Engineer: The target is the minor capsid protein from Bacillus: MIKFKVKAEMKGADKKLSKYHQAAQPIFSSEVLKDSNYYAPQHTGNLIASSQRSSDFERGKLVWDTEYAQRLYYNPQYNFSKDKNPNARGLWFEAAKSSFSGRWKKTLEALKKRYI

The starting minibinder is: SIEELVQELREALEGVVDLPKEKVDKLEAKPGDNGNGITVDVSFNPVIRKTSNKIRRLSKAIKKLMKLEEQQQQHQ

A model of the two together, with the target as the first chain:
């Protein structure tokens, strides 16, 4: 194997990994947030709005930052209004993962094929 | 051999990209830092960092062997 081609392949591998990370992270973060909010309570609208304002898609951090978010998340037995969101419930991330994790994996695989 | 190490580098790259299923299955929600809010960490940084470190170790080993082979050819 020619020395120049070996060096090019080593450099190319690092670049592919970096490009995949840079592309996949924000797409994945955004998709997960959208799917989580499919199940998020809409008692006021501030919960969903806070997640759109406070999340950092490029760093992979999703945040619902209202004072009541923990109470609603960890008490799925509450009666959640269905007037604004018929899918509203507690444990909304777990519900999204159960419903959409297959699609999330397919998104990551498609991005792999594009950048690797 | 150099070719074996290059093949390991290719496999390391493909292996990181081929593990999105395990990453997804490990996602969980946690309470926020201040006792308020809910957070989900969907960062790939730790998995990417581990693979980057392996690629760098393999690259260093490959460069060392390439230099050794070059020195032997000059000696002949």
């Amino acid at each position: 194997m020619i020395k120049f081609k070996v060096k090019a392949e080593m450099k190319g591998a690092d670049k592919k990994l970096s490009k995949y990370h840079q592309a996949a992270q924000p797409i994945f973060s955004s998709e997960v947030l959208k799917d989580s909010n499919y199940y998020a309570p809409q008692h006021t609208g501030n919960l969903i709005a806070s997640s759109q304002r406070s999340s950092d898609f490029e760093r992979g951090k999703l945040v619902w930052d209202t004072e009541y978010a923990q109470r609603l998340y960890y008490n799925p037995q509450y009666n959640f209004s269905k007037d604004k969101n018929p899918n509203a419930r507690g444990l909304w991330f777990e519900a999204a993962k159960s419903s959409f994790s297959g699609r999330w994996k397919k998104t990551l695989e498609a991005l792999k094929k594009r950048y690797i | 051999s150099i070719e074996e190490l290059v093949q390991e580098l290719r496999e390391a790259l493909e292996g990181v990209v081929d593990l999105p299923k395990e990453k997804v299955d490990k996602l969980e929600a946690k309470p926020g830092d201040n006792g308020n809010g809910i957070t989900v960490d969907v960062s790939f940084n730790p998995v990417i960092r581990k693979t980057s470190n392996k690629i760098r170790r393999l690259s260093k080993a490959i460069k060392k062997l390439m230099k050794l082979e070059e020195q032997q050819q000059q000696h002949q």

Analyst: Every structure and binding outcome discussed here is computed, not measured.

Engineer: The first design mutates binder leucine 9 to histidine and glycine 37 to alanine. Leu9 touches target Met10, and Gly37's backbone hydrogen-bonds to target Gln70. What happens?

Analyst: Predicted binding is unchanged, so the starting design remains the template. His9 still meets Met10, while Ala37 keeps the hydrogen bond and reaches target Asp65. Preserving the old contacts may explain the tolerance.

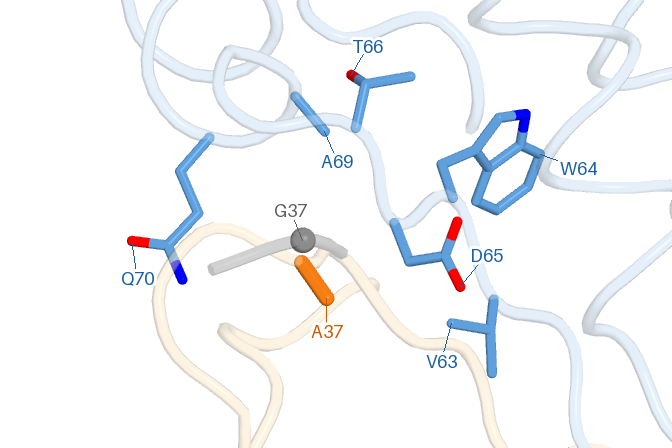
Glycine 37 to alanine near target Asp65 and Gln70, with the old side chain gray, the new one orange and target residues blue. In every panel, a dashed line is a polar contact in that particular model; the text follows the consensus of the predictions, so the two can differ.

Engineer: What about asparagine 36 to glycine? This binder loop residue only grazes target Thr66, Glu67 and Gln70.

Analyst: Predicted affinity holds steady. Gly36 just brushes Gln70, and the asparagine side chain probably contributes little.

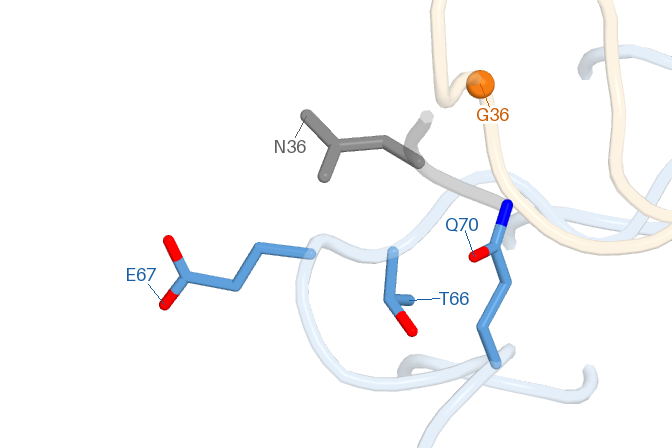
Asparagine 36 to glycine beside target Thr66, Glu67 and Gln70.

Engineer: And its neighbor, glycine 35 to phenylalanine? Its backbone hydrogen-bonds to target Gln70.

Analyst: That is predicted to weaken binding. The ring rests against target Asp65 and Thr66, but the hydrogen bond disappears, and the binder's first helix loses some contacts. A bulky aromatic may suit this polar loop poorly.

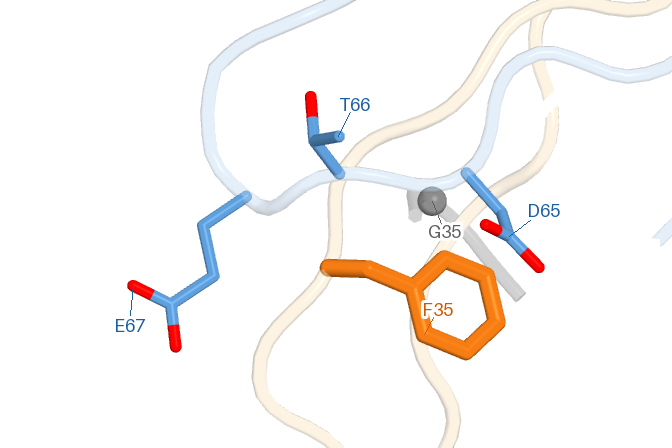
Glycine 35 to phenylalanine near target Asp65, Thr66 and Glu67, with the old binder overlaid on the new pose.

Engineer: In the binder's strand, Thr39 touches target Val63. How does threonine 39 to valine fare?

Analyst: Predicted binding is about the same, and the template stays. Val39 touches target Lys61 as well as Val63. Both side chains are beta-branched and suit strands, so they are plausibly interchangeable.

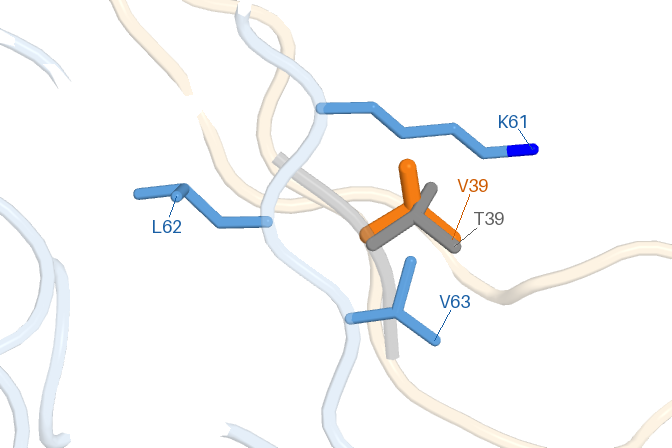
Threonine 39 to valine opposite target Lys61, Leu62 and Val63.

Engineer: Suppose we pair aspartate 25 to leucine with serine 59 to alanine. Asp25 forms a salt bridge with target Lys105, and Ser59 contacts target Met10.

Analyst: The pair is expected to reduce affinity. Leu25 touches Lys105 and makes a backbone hydrogen bond to target Lys97, but cannot form the salt bridge. Ala59 shifts to target Val6, and binder Leu13 loses packing. The missing charge may matter, though neither mutation is isolated.

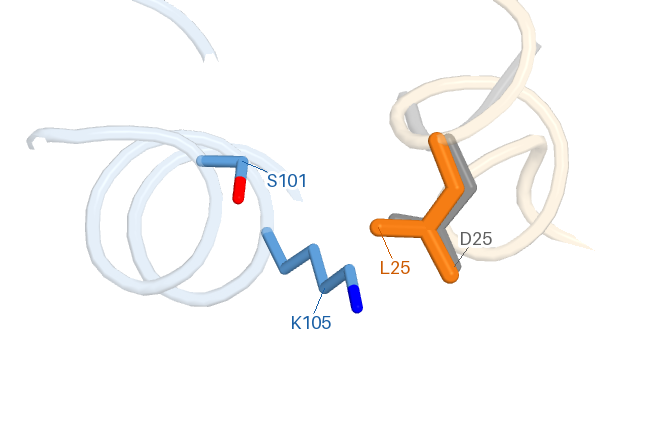
Aspartate 25 to leucine near target Ser101 and Lys105.

Engineer: Binder Arg10 forms a salt bridge with target Glu9. What does arginine 10 to glutamate do?

Analyst: It leaves predicted binding unchanged, even though Glu10 puts like charges close together. Perhaps water screens this pair, making the original bridge worth little.

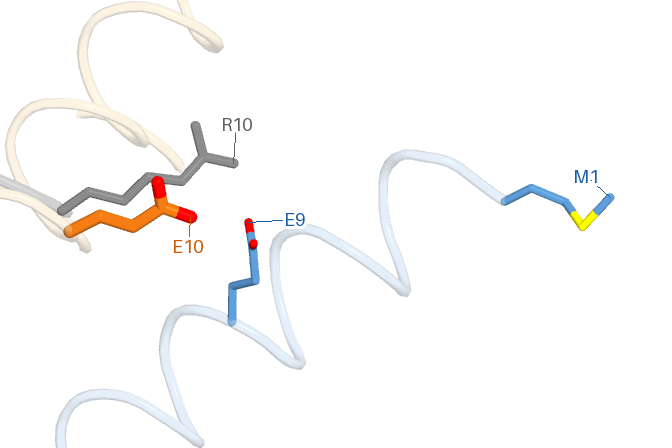
Arginine 10 to glutamate near target Met1 and Glu9.

Engineer: How about valine 24 to leucine? In the binder's first helix, Val24 lies against target Ser101 and Lys105.

Analyst: Predicted affinity increases, and this design becomes the template. Leu24 reaches target Phe28, Trp104 and Leu108 while still touching Lys105. The longer side chain probably buries more of this hydrophobic patch, and leucine also favors helices more than valine does.

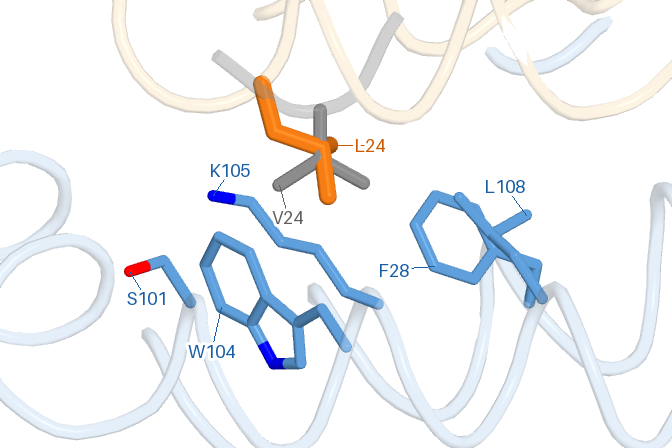
Valine 24 to leucine among target Phe28, Trp104, Lys105 and Leu108.

Engineer: On this template, binder Asn36 skims target Glu67 and Gln70. Does asparagine 36 to glycine make a difference?

Analyst: Predicted binding is unaffected. Gly36 again has only marginal contact with Gln70, consistent with a dispensable side chain.

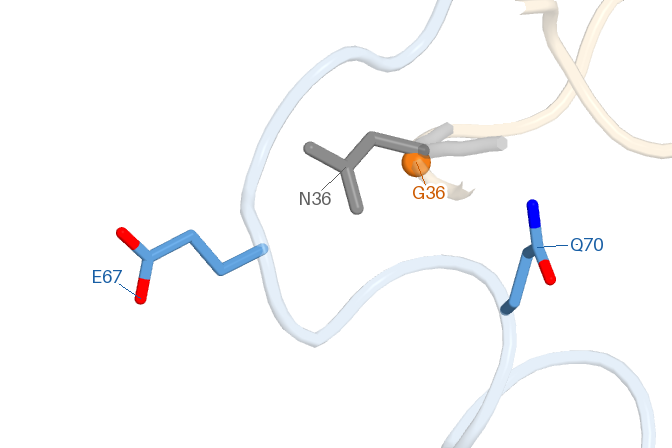
Asparagine 36 to glycine next to target Glu67 and Gln70.

Engineer: Take proline 31 to valine with methionine 66 to glutamate. Pro31 lightly touches target Gln70 and Tyr74, while Met66, in the second helix, sits against target Lys3, Val6 and Lys7.

Analyst: Together they are predicted to impair binding. Val31 contacts Gln70, but Glu66 hardly reaches Lys3 and Val6, despite its complementary charge to lysine. Methionine's nonpolar packing may be the loss, although removing proline could also loosen the loop.

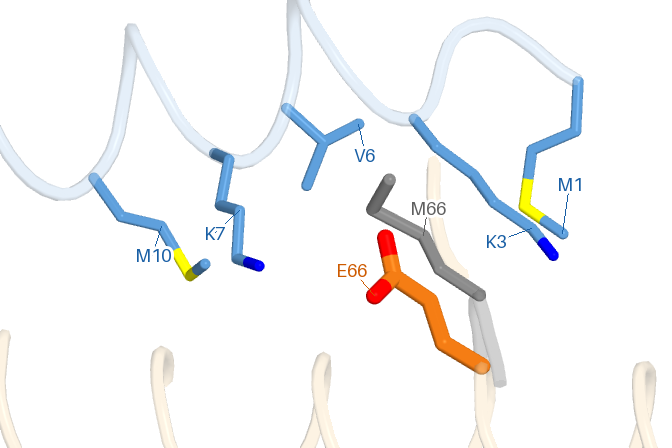
Methionine 66 to glutamate near target Lys3, Val6 and Lys7.

Engineer: What of leucine 24 to valine with isoleucine 55 to methionine? Leu24 contacts target Phe28, Trp104, Lys105 and Leu108, and Ile55 grazes target Ala13 and Leu17.

Analyst: Predicted affinity decreases sharply. Val24 loses Phe28 and Leu108, Met55 finds no lasting target contact, and contacts shift near the binder's N-terminus. Undoing the leucine probably explains part of this, but the size of the drop suggests Met55 also costs something.

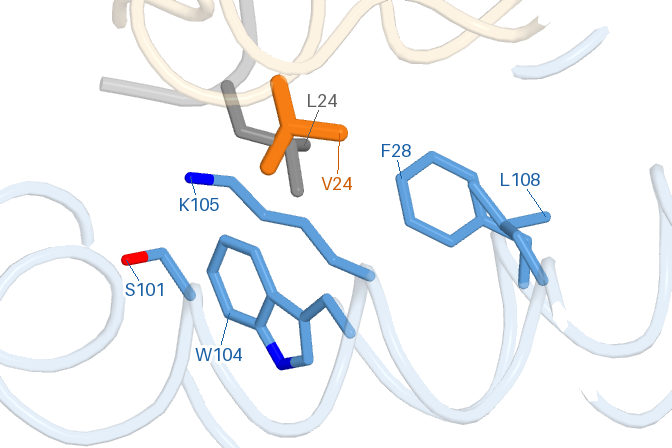
Leucine 24 to valine beside target Phe28, Ser101, Trp104 and Leu108.

Engineer: Consider proline 20 to methionine with threonine 39 to valine. Pro20, in the first helix, just brushes target Leu108, and Thr39 touches target Val63.

Analyst: Predicted binding is improved, and both mutations join Leu24 in the template. Met20 settles against Leu108, and Val39 adds target Lys61. Since Val39 alone was neutral earlier, Met20 is the likelier contributor. It offers more nonpolar contact and restores a backbone NH that could steady the helix.

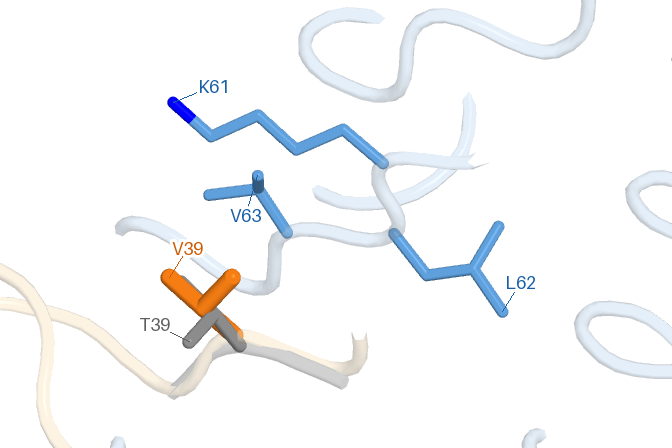
Threonine 39 to valine facing target Lys61 and Val63.

Engineer: And asparagine 36 to tyrosine, where the binder only skirts target Glu67 and Gln70?

Analyst: No real change in affinity is predicted. Tyr36 lies along target Asp65, Thr66 and Glu67, and the loop gains backbone hydrogen bonds while losing Gly35's bond to Gln70. These changes may cancel.

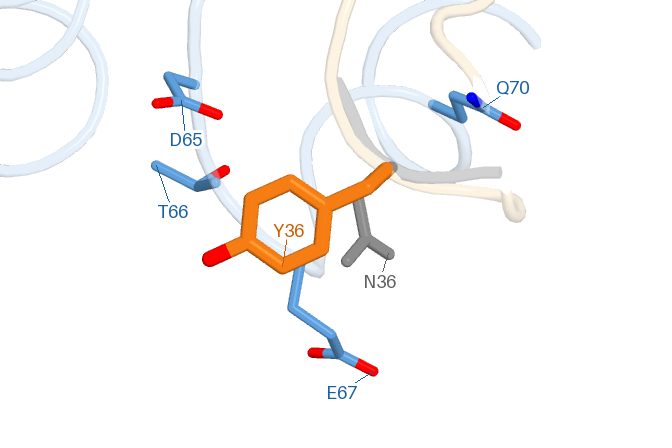
Asparagine 36 to tyrosine along target Asp65, Thr66 and Glu67.

Engineer: Next is leucine 27 to isoleucine with threonine 51 to aspartate. Leu27 touches target Phe93 and hydrogen-bonds through its backbone to target Lys97. Thr51 rests on target Leu17.

Analyst: Predicted binding is reduced. Both new residues keep those partners, so their contacts alone don't explain it. Placing aspartate's charge against leucine is a plausible penalty, but isoleucine's different branching could contribute.

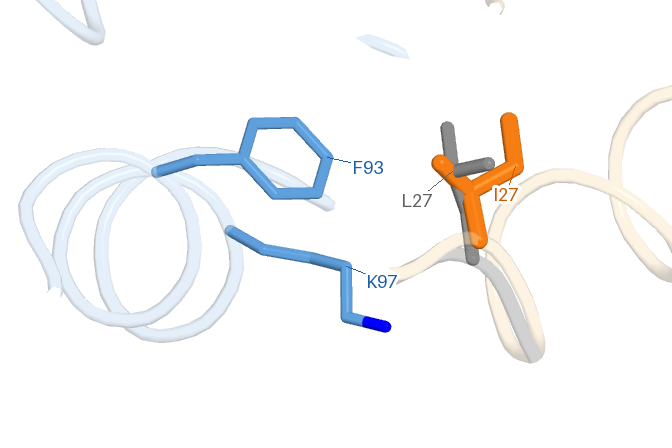
Leucine 27 to isoleucine beside target Phe93 and Lys97.

Engineer: What if we combine glycine 35 to proline and asparagine 36 to glycine? Gly35's backbone bonds to target Gln70, which Asn36 only grazes, along with Glu67.

Analyst: Predicted affinity stays level. Pro35 loses the hydrogen bond, but Gly36 forms backbone bonds with target Ala69 and Gln70, which may compensate.

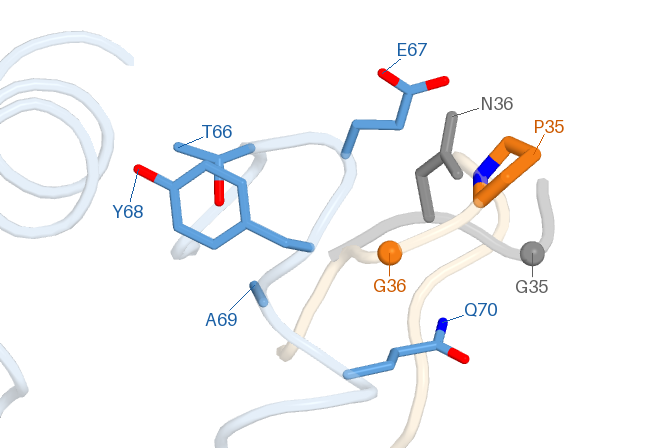
Glycine 35 to proline and asparagine 36 to glycine along target Thr66 to Gln70.

Engineer: How do aspartate 41 to glutamate and phenylalanine 44 to leucine fare? Asp41 hardly touches target Gly60. Phe44 contacts target Tyr20, Ala24, Gln25, Phe28 and Leu108, with a backbone hydrogen bond to Gln25.

Analyst: Predicted binding is essentially unchanged. Glu41 remains peripheral. Leu44 keeps Ala24 and Gln25, including the hydrogen bond, and gains target His21 while losing the others. Binder Met20 now reaches Phe28, possibly making up for the missing ring.

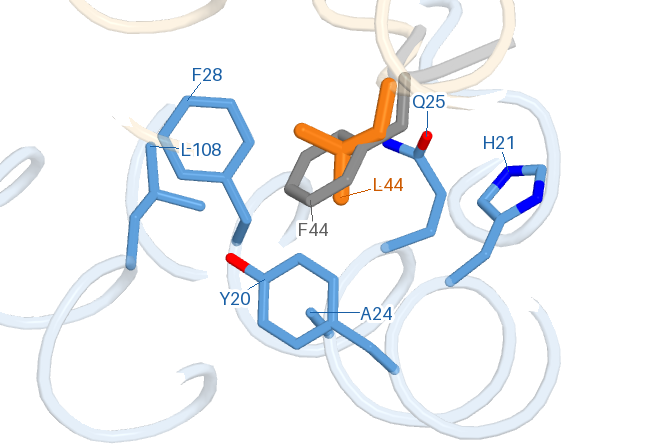
Phenylalanine 44 to leucine among target Tyr20, His21, Ala24, Gln25 and Phe28.

Engineer: And asparagine 36 to glycine with valine 39 to threonine? Asn36 brushes target Glu67 and Gln70, and Val39 touches target Lys61 and Val63.

Analyst: Predicted affinity is similar, so the template stands. Gly36 stays marginal, and Thr39 keeps only Val63. This supports the inference that Met20 supplied the earlier gain.

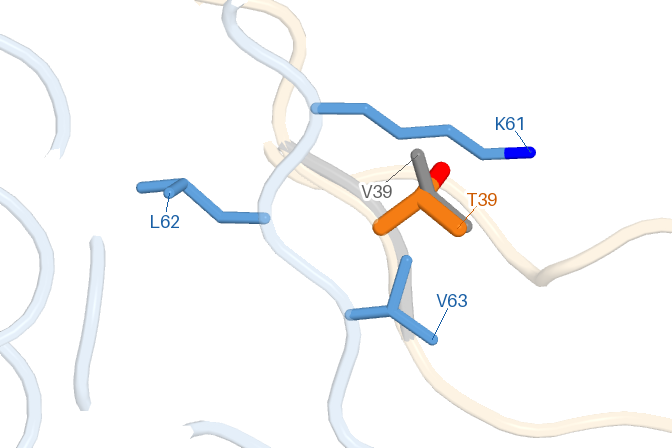
Valine 39 to threonine across from target Lys61 and Val63.

Engineer: Which design is best overall?

Analyst: The one carrying proline 20 to methionine, valine 24 to leucine and threonine 39 to valine is predicted to strengthen binding over the start: SIEELVQELREALEGVVDLMKEKLDKLEAKPGDNGNGIVVDVSFNPVIRKTSNKIRRLSKAIKKLMKLEEQQQQHQ

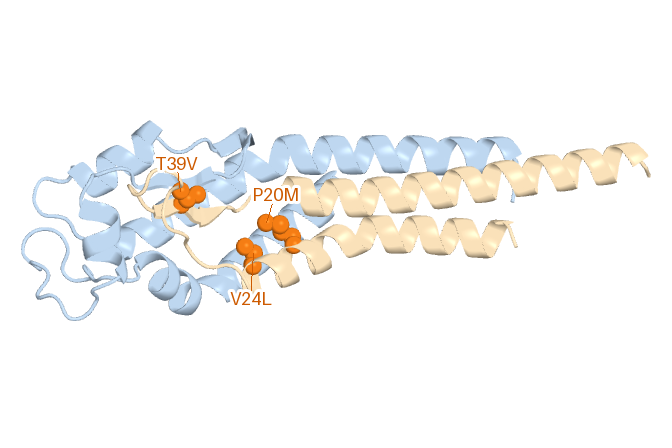
The final complex, with the target pale blue, the binder pale orange and the mutated side chains as orange spheres.

Engineer: What does this target want from a binder?

Analyst: The predictions favor long nonpolar side chains at binder positions 20 and 24, facing the target's Phe28 and Leu108 patch. Position 44 borders that patch and accepts phenylalanine or leucine. Binder Ile38, Val40 and Val42 supply hydrophobic packing and backbone pairing from target Gly60 to Trp64, though none was varied. Binder Leu13 and Ile48 cover target Leu17, while Leu9 and Ile62 meet target Met10.

Binder positions 10, 36 and 39 tolerate the substitutions tried. The predictions argue against phenylalanine at 35 and shortening Leu24. Less certainly, since the evidence comes from paired mutations, they favor keeping Asp25 opposite target Lys105, retaining Ile55, and avoiding acidic side chains at 51 and 66, where the binder meets nonpolar surface.